The target was a GyrI-like small molecule binding domain-containing protein from Bacillota, possibly represented here by a single domain. Its site was a largely helical surface of mixed aromatic and charged residues, bordered by loops.

Target sequence: MYFRYHVNYDSPKTGQPVGLFVAVWHLVGKCLTEEETQEYWKNRKYFEEALPIPPFYSDGNTIGAVTWFKNNDKTSKLVNKLEFYFRMLKKYNVSVEVTETDSPGKIIYEDDYQVGVVASDIEK

Starting 85-residue minibinder: MRIKEIKELFKSNFKEEVEEAIKLIENDEDEEKIKELAKKLAEDEKVREFAKAWMKASEEYAESPSGDYPLDKILVLAYNASIKQ

Backbone model:
């Protein structure tokens, strides 16, 4: 039902593997070329306009939530636009994985594209 | 210091310069003009302090685009200008 692209290192903030968007953000200013950095900002503009921004980001995500994509037609279009992110991670040798689950955690936010979740106490 | 607080302080302390940069970035203006504005901003020691604090705070941060890309872009450019000596 839900899926998440992520890398193999954790965020200290969430305790979860770092997501696709943040993983490429970590490359900005470190290893991306000038052209790749310009392309990063174009892609970032696209997704900030196309994907709703969960409200927990407005206070800096103090609850440590992570987002999971829903598996539907709307997200299929967005996944096709993720090519830049996969290409950068591949070029710079950062492994990306996909995890699929029906139980991503305690859902505290939902829209047509995604759910925001926190760790369930039961699953700890 | 929280990343949102750092951004708000940056905007309030350099309001005119930041508003000009955001306008250029949102209109897809000349990338070289944007970089030059960031270099001028980075000449100010307080800008360098804000950019460094923001980069440190952002390392463990956002799992999705934050809706703030123009401000983040100018901060990254100012940070990069601040570390080149």
């Amino acid at each position: 039902m839900y899926f998440r692209y992520h890398v193999n290192y954790d965020s200290p903030k969430t305790g979860q593997p770092v997501g696709l968007f943040v993983a490429v953000w970590h490359l900005v200013g470190k290893c991306l070329t000038e052209e790749e950095t310009q392309e990063y900002w174009k892609n970032r503009k696209y997704f900030e306009e196309a994907l709703p921004i969960p409200p927990f980001y407005s206070d800096g995500n103090t609850i440590g939530a992570v987002t999971w994509f829903k598996n539907n037609d709307k997200t299929s279009k967005l996944v096709n636009k993720l090519e830049f992110y996969f290409r950068m991670l591949k070029k710079y040798n950062v492994s990306v994985e996909v995890t699929e689950t029906d139980s991503p955690g305690k859902i505290i936010y939902e829209d047509d594209y995604q759910v925001g979740v926190v760790a369930s106490d039961i699953e700890k | 210091m929280r990343i949102k607080e750092i951004k708000e302080l940056f905007k309030s302390n350099f309001k005119e310069e930041v508003e000009e940069a955001i306008k250029l970035i949102e209109n897809d203006e000349d990338e070289e003009k944007i970089k030059e504005l960031a270099k001028k901003l980075a000449e100010d020691e307080k800008v360098r302090e804000f950019a460094k604090a923001w980069m440190k705070a952002s390392e463990e941060y956002a799992e999705s685009p934050s809706g703030d890309y123009p401000l983040d872009k100018i901060l990254v450019l100012a940070y990069n200008a601040s570390i080149k000596q």

All structures and outcomes were computational predictions, not laboratory measurements. Each candidate was made from, and compared with, the best binder so far, termed the reference. Substitutions always refer to the binder.

The first candidate changed valine 76 to alanine in helix 5, where valine lay against target Trp25, Val28 and Trp41. In the model, binding appeared no better or worse, and the reference was kept. Alanine only grazed target Trp41, suggesting that valine's packing had contributed little.

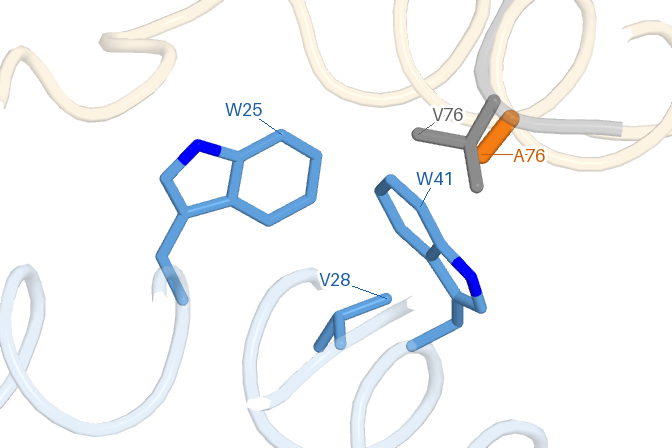
Valine 76 to alanine beside target Trp25, Val28 and Trp41, with the old side chain gray, the new one orange and target residues blue. These views use one predicted model apiece and draw its polar contacts as dashes; the text goes by what most predictions agree on, which may be fewer bonds.

Aspartate 72 to tryptophan replaced a helix 5 residue that touched target Trp41 and formed a salt bridge with target Arg44. Predicted binding suffered greatly. No reliable complex emerged, plausibly because a bulky neutral ring had displaced a compact charge partner.

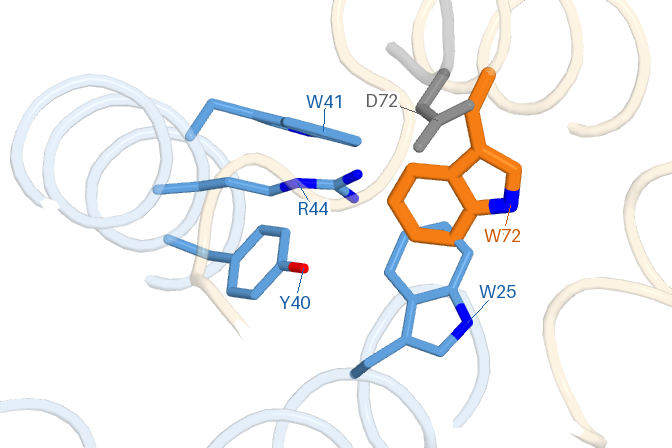
Aspartate 72 to tryptophan, overlaid on the reference pose, near target Trp41 and Arg44.

The next candidate combined glutamate 59 to phenylalanine, tyrosine 69 to tryptophan and valine 76 to phenylalanine. Glu59, in helix 4, had a backbone hydrogen bond with target His26; Tyr69, in helix 5, met target Trp41, Arg44, Lys45 and Glu48; Val76 sat as before. The model suggested higher affinity, and this became the reference. Phe59 rested against target His26 and Gly29, Trp69 lay along target Arg44, Lys45 and Glu48, and Phe76 additionally reached target Thr37. The larger rings may have buried more surface, although none was tested alone.

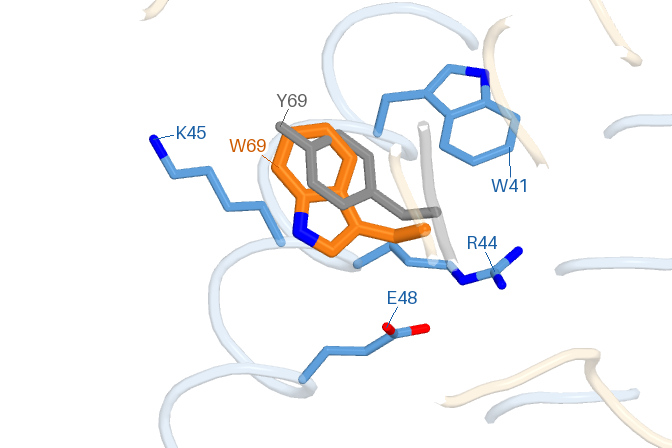
Tyrosine 69 to tryptophan among target Trp41, Arg44, Lys45 and Glu48.

Serine 64 to tryptophan and serine 66 to tyrosine, both in the loop joining helices 4 and 5, accompanied tryptophan 69 to aspartate. Ser64 had touched target Phe21, Ser66 had brushed target Arg44, Glu48, Ile53 and Tyr57, and Trp69 had covered target Arg44, Lys45 and Glu48. The prediction indicated far poorer binding. The binder could not be placed reliably, perhaps owing to loop crowding or an acid facing target Glu48.

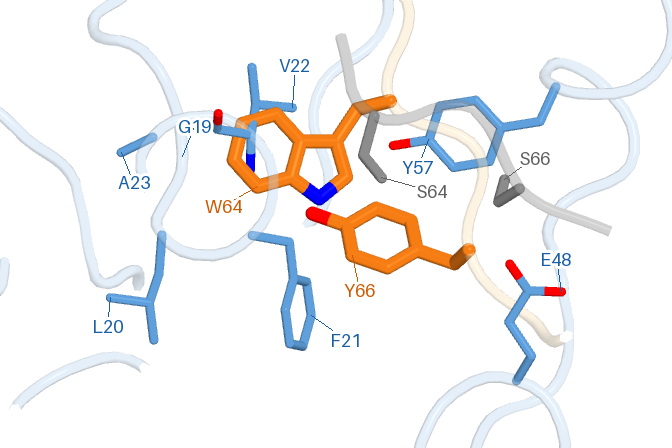
Serine 64 to tryptophan and serine 66 to tyrosine, overlaid on the reference pose, near target Phe21, Glu48 and Tyr57.

Glutamate 26 to glutamine, in helix 2, was paired with serine 66 to threonine. Glu26 had only skimmed target Lys45, and Ser66 made the same light contacts. According to the model, the pair probably lowered affinity. Gln26 gained a backbone hydrogen bond with target Lys45, but Thr66 had no stable contact, and binder Gly67, Asp68 and Trp69 lost their backbone hydrogen bonds with target Glu48. Threonine's branching may have distorted the loop.

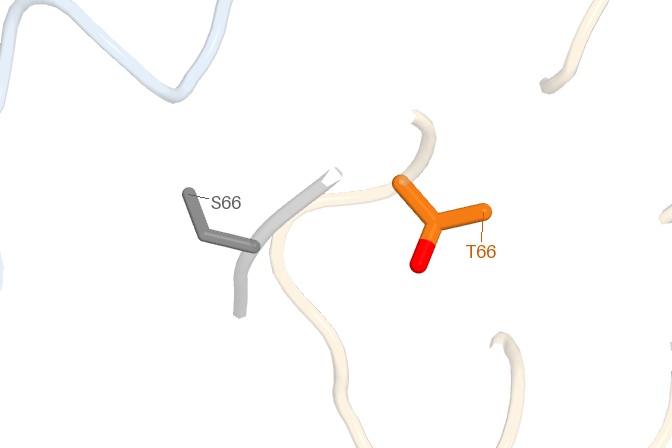
Serine 66 to threonine, with the earlier binder overlaid on the new pose and no target residue near enough to draw.

Serine 66 to asparagine with tryptophan 69 to aspartate again altered the two residues beside target Arg44 and Glu48. This yielded a much looser predicted binder. No dependable pose was found; the exchange of a broad ring for a negative charge near target Glu48 was again a possible cause.

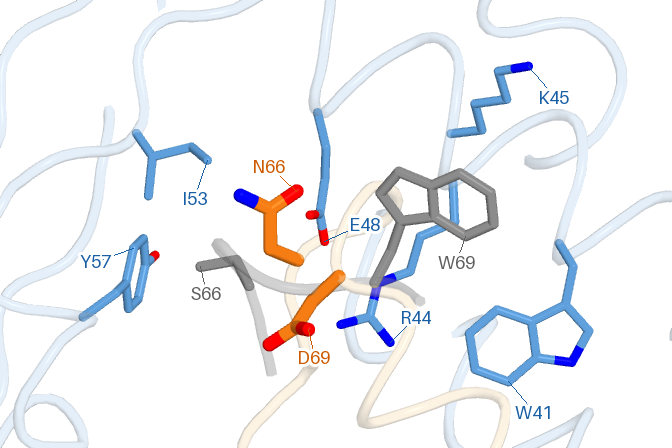
Serine 66 to asparagine and tryptophan 69 to aspartate, overlaid on the reference pose, near target Trp41, Arg44, Lys45 and Glu48.

Glutamate 60 to lysine, in helix 4, came with glutamate 63 to aspartate in the loop. Glu60 had no persistent contact, while Glu63 leaned on target Lys13. In the model, the binder appeared better at binding, and it became the reference. Lys60 met target Pro12, and Asp63 formed a salt bridge with target Lys13, hydrogen-bonded to target Asn61 and touched target Tyr57. Binder Tyr61 also gained contacts with target Pro12 and Lys13. The shorter acid may have positioned its charge better, though the two effects were not separated.

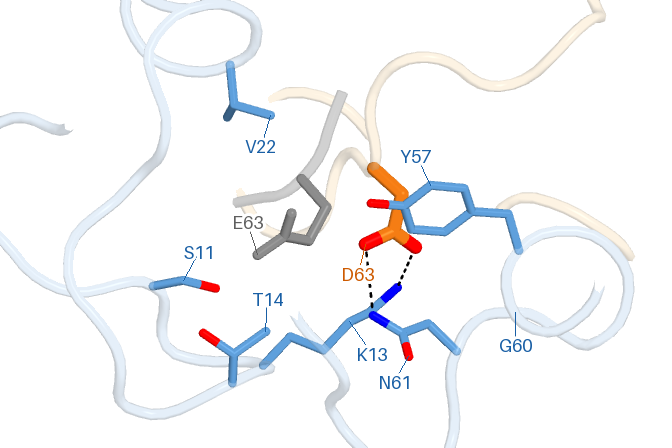
Glutamate 63 to aspartate near target Lys13, Tyr57 and Asn61.

Tyrosine 61 to glutamine replaced the helix 4 ring lying against target Pro12 and Lys13. Computed binding suffered severely. Glutamine scarcely reached target Pro12, and binder Ser58, Phe59 and Asp63 each lost a hydrogen bond, suggesting that the ring had steadied this whole stretch.

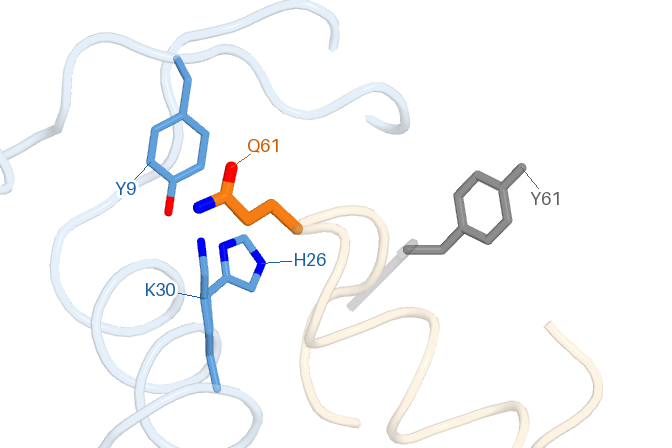
Tyrosine 61 to glutamine, with the earlier binder overlaid on the new pose, near target Tyr9, His26 and Lys30.

Lysine 35 to aspartate, glycine 67 to alanine and aspartate 68 to lysine were introduced together. Lys35, in helix 3, had paired with target Glu34, and both loop residues had backbone hydrogen bonds with target Glu48. The model put affinity far lower than before. No credible complex formed, possibly reflecting repulsion from target Glu34 or a turn that needed glycine.

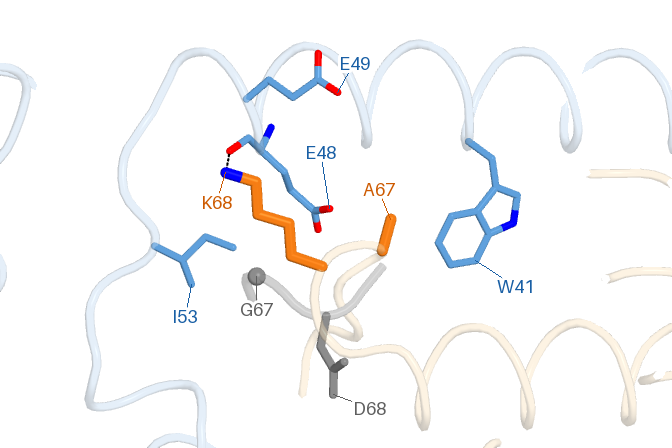
Glycine 67 to alanine and aspartate 68 to lysine near target Trp41, Glu48, Glu49 and Ile53.

Another candidate carried lysine 60 to tyrosine, aspartate 72 to asparagine and phenylalanine 76 to isoleucine. Lys60 had contacted target Pro12, Asp72 had paired with target Arg44, and Phe76 had spanned target Trp25, Val28, Thr37 and Trp41. The calculation suggested much poorer binding. The pose was unresolved; loss of the Asp72 charge would fit the earlier tryptophan result, but was not isolated.

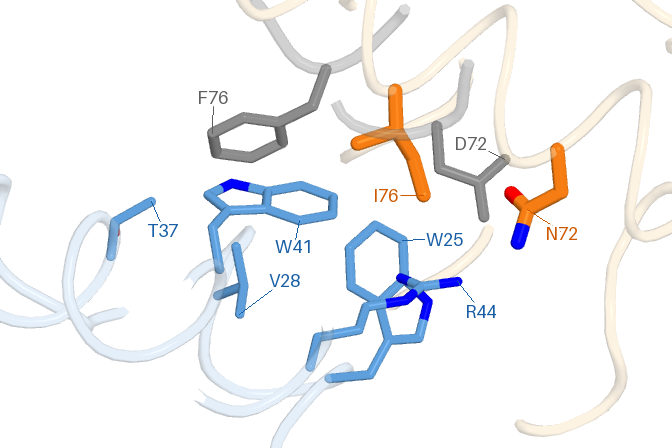
Aspartate 72 to asparagine and phenylalanine 76 to isoleucine near target Trp25, Val28, Trp41 and Arg44.

Serine 58 to valine, in helix 4, joined aspartate 63 to phenylalanine and tryptophan 69 to histidine. Ser58 had hydrogen-bonded to target Trp25, Asp63 had engaged target Lys13 and Asn61, and Trp69 had covered target Trp41, Arg44, Lys45 and Glu48. Per the model, affinity probably fell sharply. The binder shifted, and although His69 added a hydrogen bond to target Glu48, Val58 and Phe63 offered only packing, against target Trp25 and Tyr57 respectively. Their lost polar contacts may have outweighed that gain.

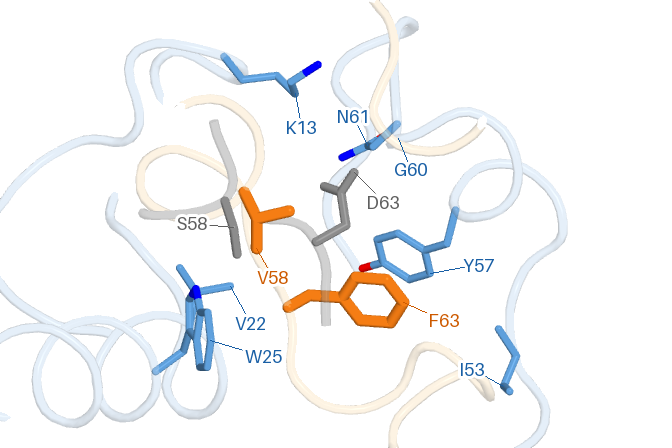
Serine 58 to valine and aspartate 63 to phenylalanine near target Lys13, Trp25, Tyr57 and Asn61.

Alanine 62 to glycine and serine 64 to arginine changed loop residues that lightly touched target Val22 and Trp25, and target Phe21, Val22 and Tyr57, respectively. The result was a looser predicted binder. Arg64 reached target Phe21, Leu51 and Tyr57, and Gly62 made only glancing contacts. Binder Tyr61, however, lost its hold on target Pro12 and its hydrogen bond with target Lys13, which may have cost more.

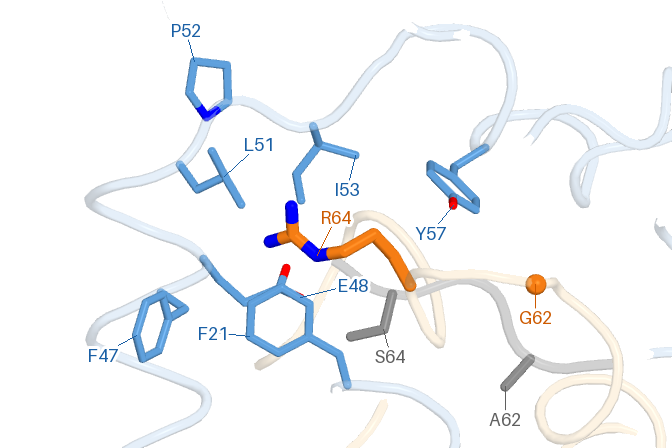
Alanine 62 to glycine and serine 64 to arginine near target Phe21, Leu51 and Tyr57.

Proline 65 to leucine altered the loop residue seated against target Phe21, Glu48 and Ile53. Modelled binding appeared better, and this became the reference. Leu65 contacted target Phe21, Phe47 and Glu48, and binder Ser64 met target Tyr57, although binder Tyr61 lost its backbone hydrogen bond. The longer nonpolar side chain probably filled this aromatic patch more fully.

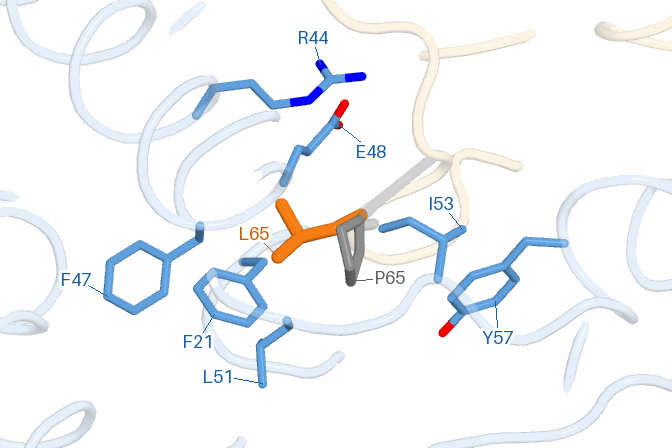
Proline 65 to leucine near target Phe21, Phe47, Glu48 and Ile53.

Aspartate 28 to phenylalanine replaced a residue in an earlier loop that had no consistent target contact. Predicted binding was essentially unaffected, and the reference stood. Phe28 lay against target Lys45, a peripheral contact that apparently added little.

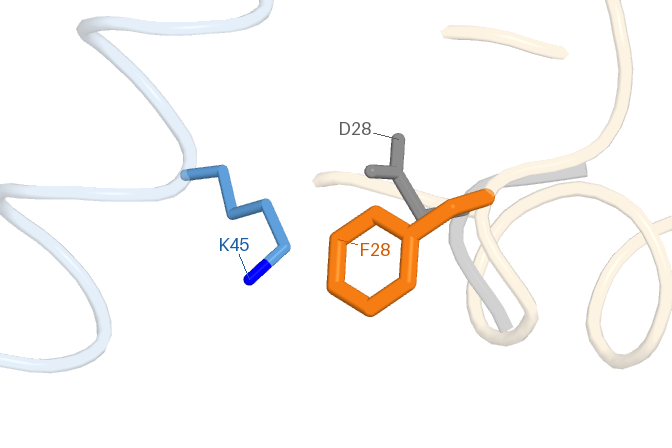
Aspartate 28 to phenylalanine beside target Lys45.

Tyrosine 61 to glutamine was then combined with alanine 62 to glycine. Tyr61 had rested on target Pro12 and Lys13, while Ala62 grazed target Val22 and Trp25. The model suggested much lower affinity. Both replacements made only faint contacts, and binder Asp63 lost target Lys13 and Asn61, consistent with a supporting role for the tyrosine.

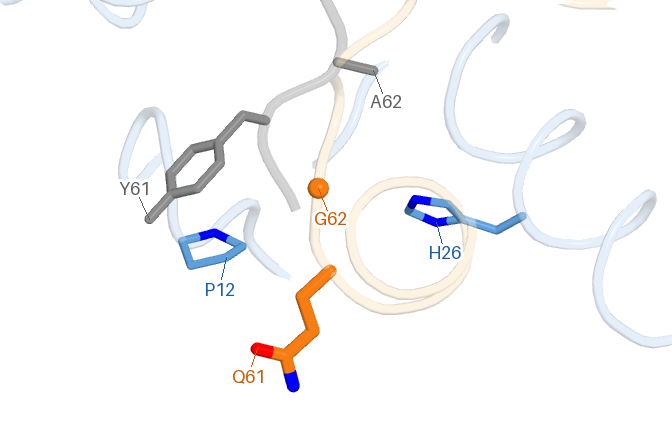
Tyrosine 61 to glutamine and alanine 62 to glycine, with the earlier binder overlaid on the new pose, near target Pro12 and His26.

Serine 66 to glycine and aspartate 68 to glycine changed loop residues hydrogen-bonded to target Arg44 and, through the backbone, target Glu48, respectively. The prediction pointed to far poorer binding. Both bonds disappeared, and binder Leu65 left target Phe47. Three consecutive glycines may have made the loop too flexible.

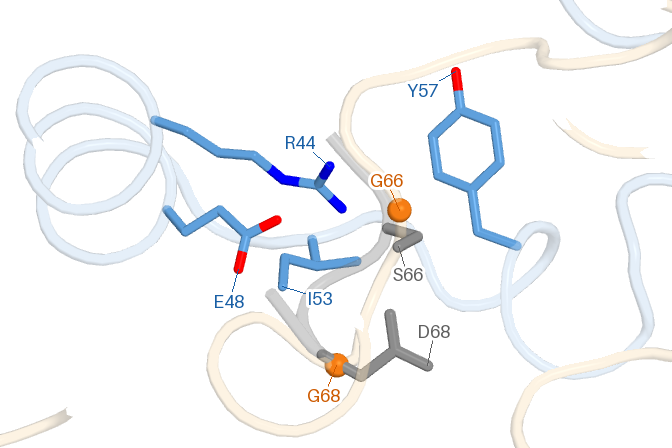
Serine 66 to glycine and aspartate 68 to glycine near target Arg44, Glu48 and Ile53.

Serine 58 to glutamine and lysine 73 to glutamine, the latter in helix 5, replaced residues touching target Trp25 and Trp41, respectively. In the model, affinity probably dropped steeply. Both glutamines retained those contacts, but binder Phe59 lost its hydrogen bond with target His26, and binder Lys60 and Tyr61 left target Pro12. Extra bulk at position 58 may have displaced helix 4.

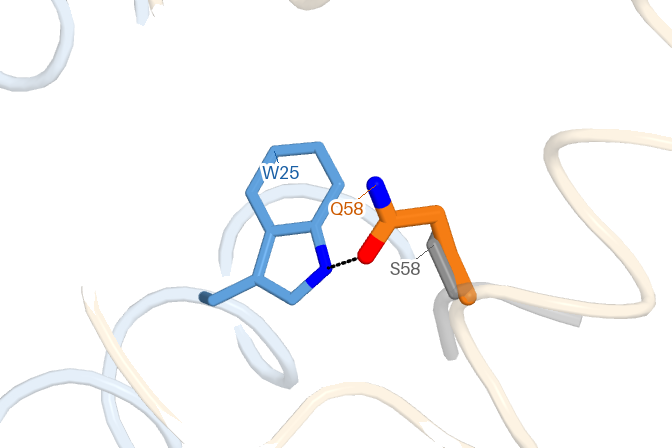
Serine 58 to glutamine beside target Trp25.

Tyrosine 61 to glycine, serine 66 to aspartate and lysine 73 to leucine affected residues contacting target Pro12 and Lys13, target Arg44, and target Trp41, respectively. They yielded a far looser predicted binder. Leu73 still met target Trp41, and Asp66 formed a salt bridge with target Arg44 but sat near the like-charged target Glu48. Gly61 had no lasting contact and binder Asp63 lost its polar bonds, again implicating the missing ring.

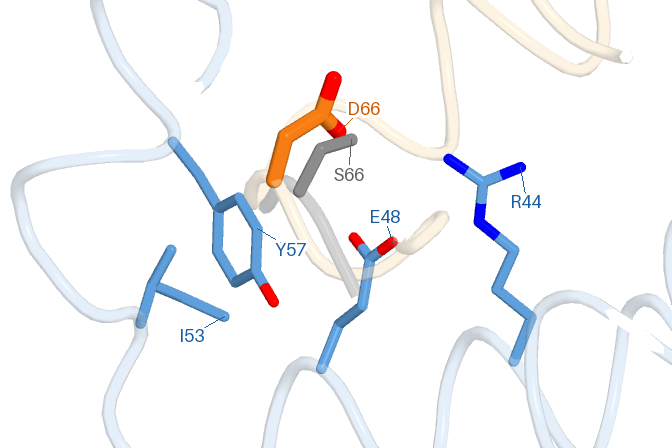
Serine 66 to aspartate near target Arg44 and Glu48.

Leucine 65 to glutamate accompanied aspartate 72 to tyrosine and lysine 73 to tyrosine. Leu65 had nestled against target Phe21, Phe47 and Glu48, while the other two flanked target Trp41, with Asp72 pairing with target Arg44. Modelled binding appeared much worse. No trustworthy pose remained, plausibly because a charge entered the aromatic patch while the salt bridge was removed.

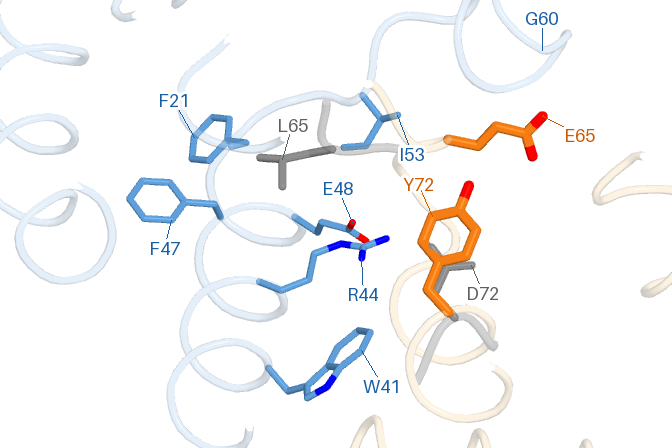
Leucine 65 to glutamate and aspartate 72 to tyrosine, overlaid on the reference pose, near target Phe21, Trp41, Arg44 and Phe47.

The best design overall was the Leu65 reference, which also carried Phe59, Lys60, Asp63, Trp69 and Phe76. It had a confidently modelled interface and was predicted to bind far better than the starting binder.

Final sequence: MRIKEIKELFKSNFKEEVEEAIKLIENDEDEEKIKELAKKLAEDEKVREFAKAWMKASFKYADSLSGDWPLDKILFLAYNASIKQ

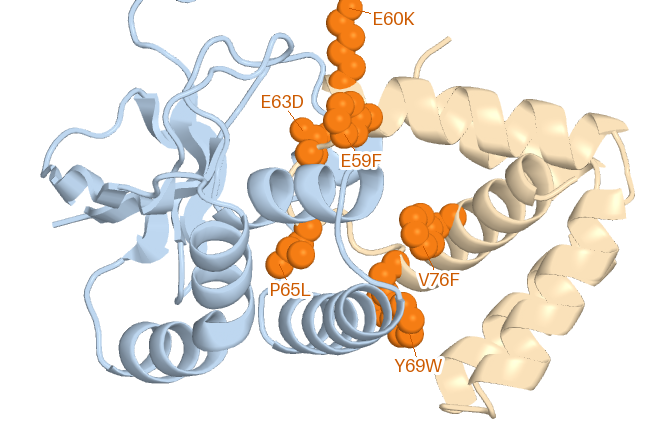
The final complex, with the target pale blue, the binder pale orange and side chains differing from the start shown as orange spheres.

Overall, the predictions favored an interface carried by binder helices 4 and 5 and their connecting loop. Single substitutions gave the clearest evidence: tyrosine at 61 against target Pro12 and Lys13, leucine at 65 against target Phe21 and Phe47, and aspartate at 72 opposite target Arg44. Combined substitutions supported aromatic rings at 59, 69 and 76, near target His26, Lys45 and Trp25 respectively, and lysine at 60 with a short acid at 63 facing target Lys13. Position 76 nevertheless tolerated alanine in place of valine, and a peripheral ring at 28 added little.

The predictions also favored keeping serine at 58 and leaving binder Ser66, Gly67 and Asp68 intact beside target Arg44 and Glu48, although these were changed only in combination. They disfavored removing the ring at 61 or the charge at 72, adding acids near target Glu48 or Glu34, and putting large side chains at 64 or 66 or extra glycines in the loop.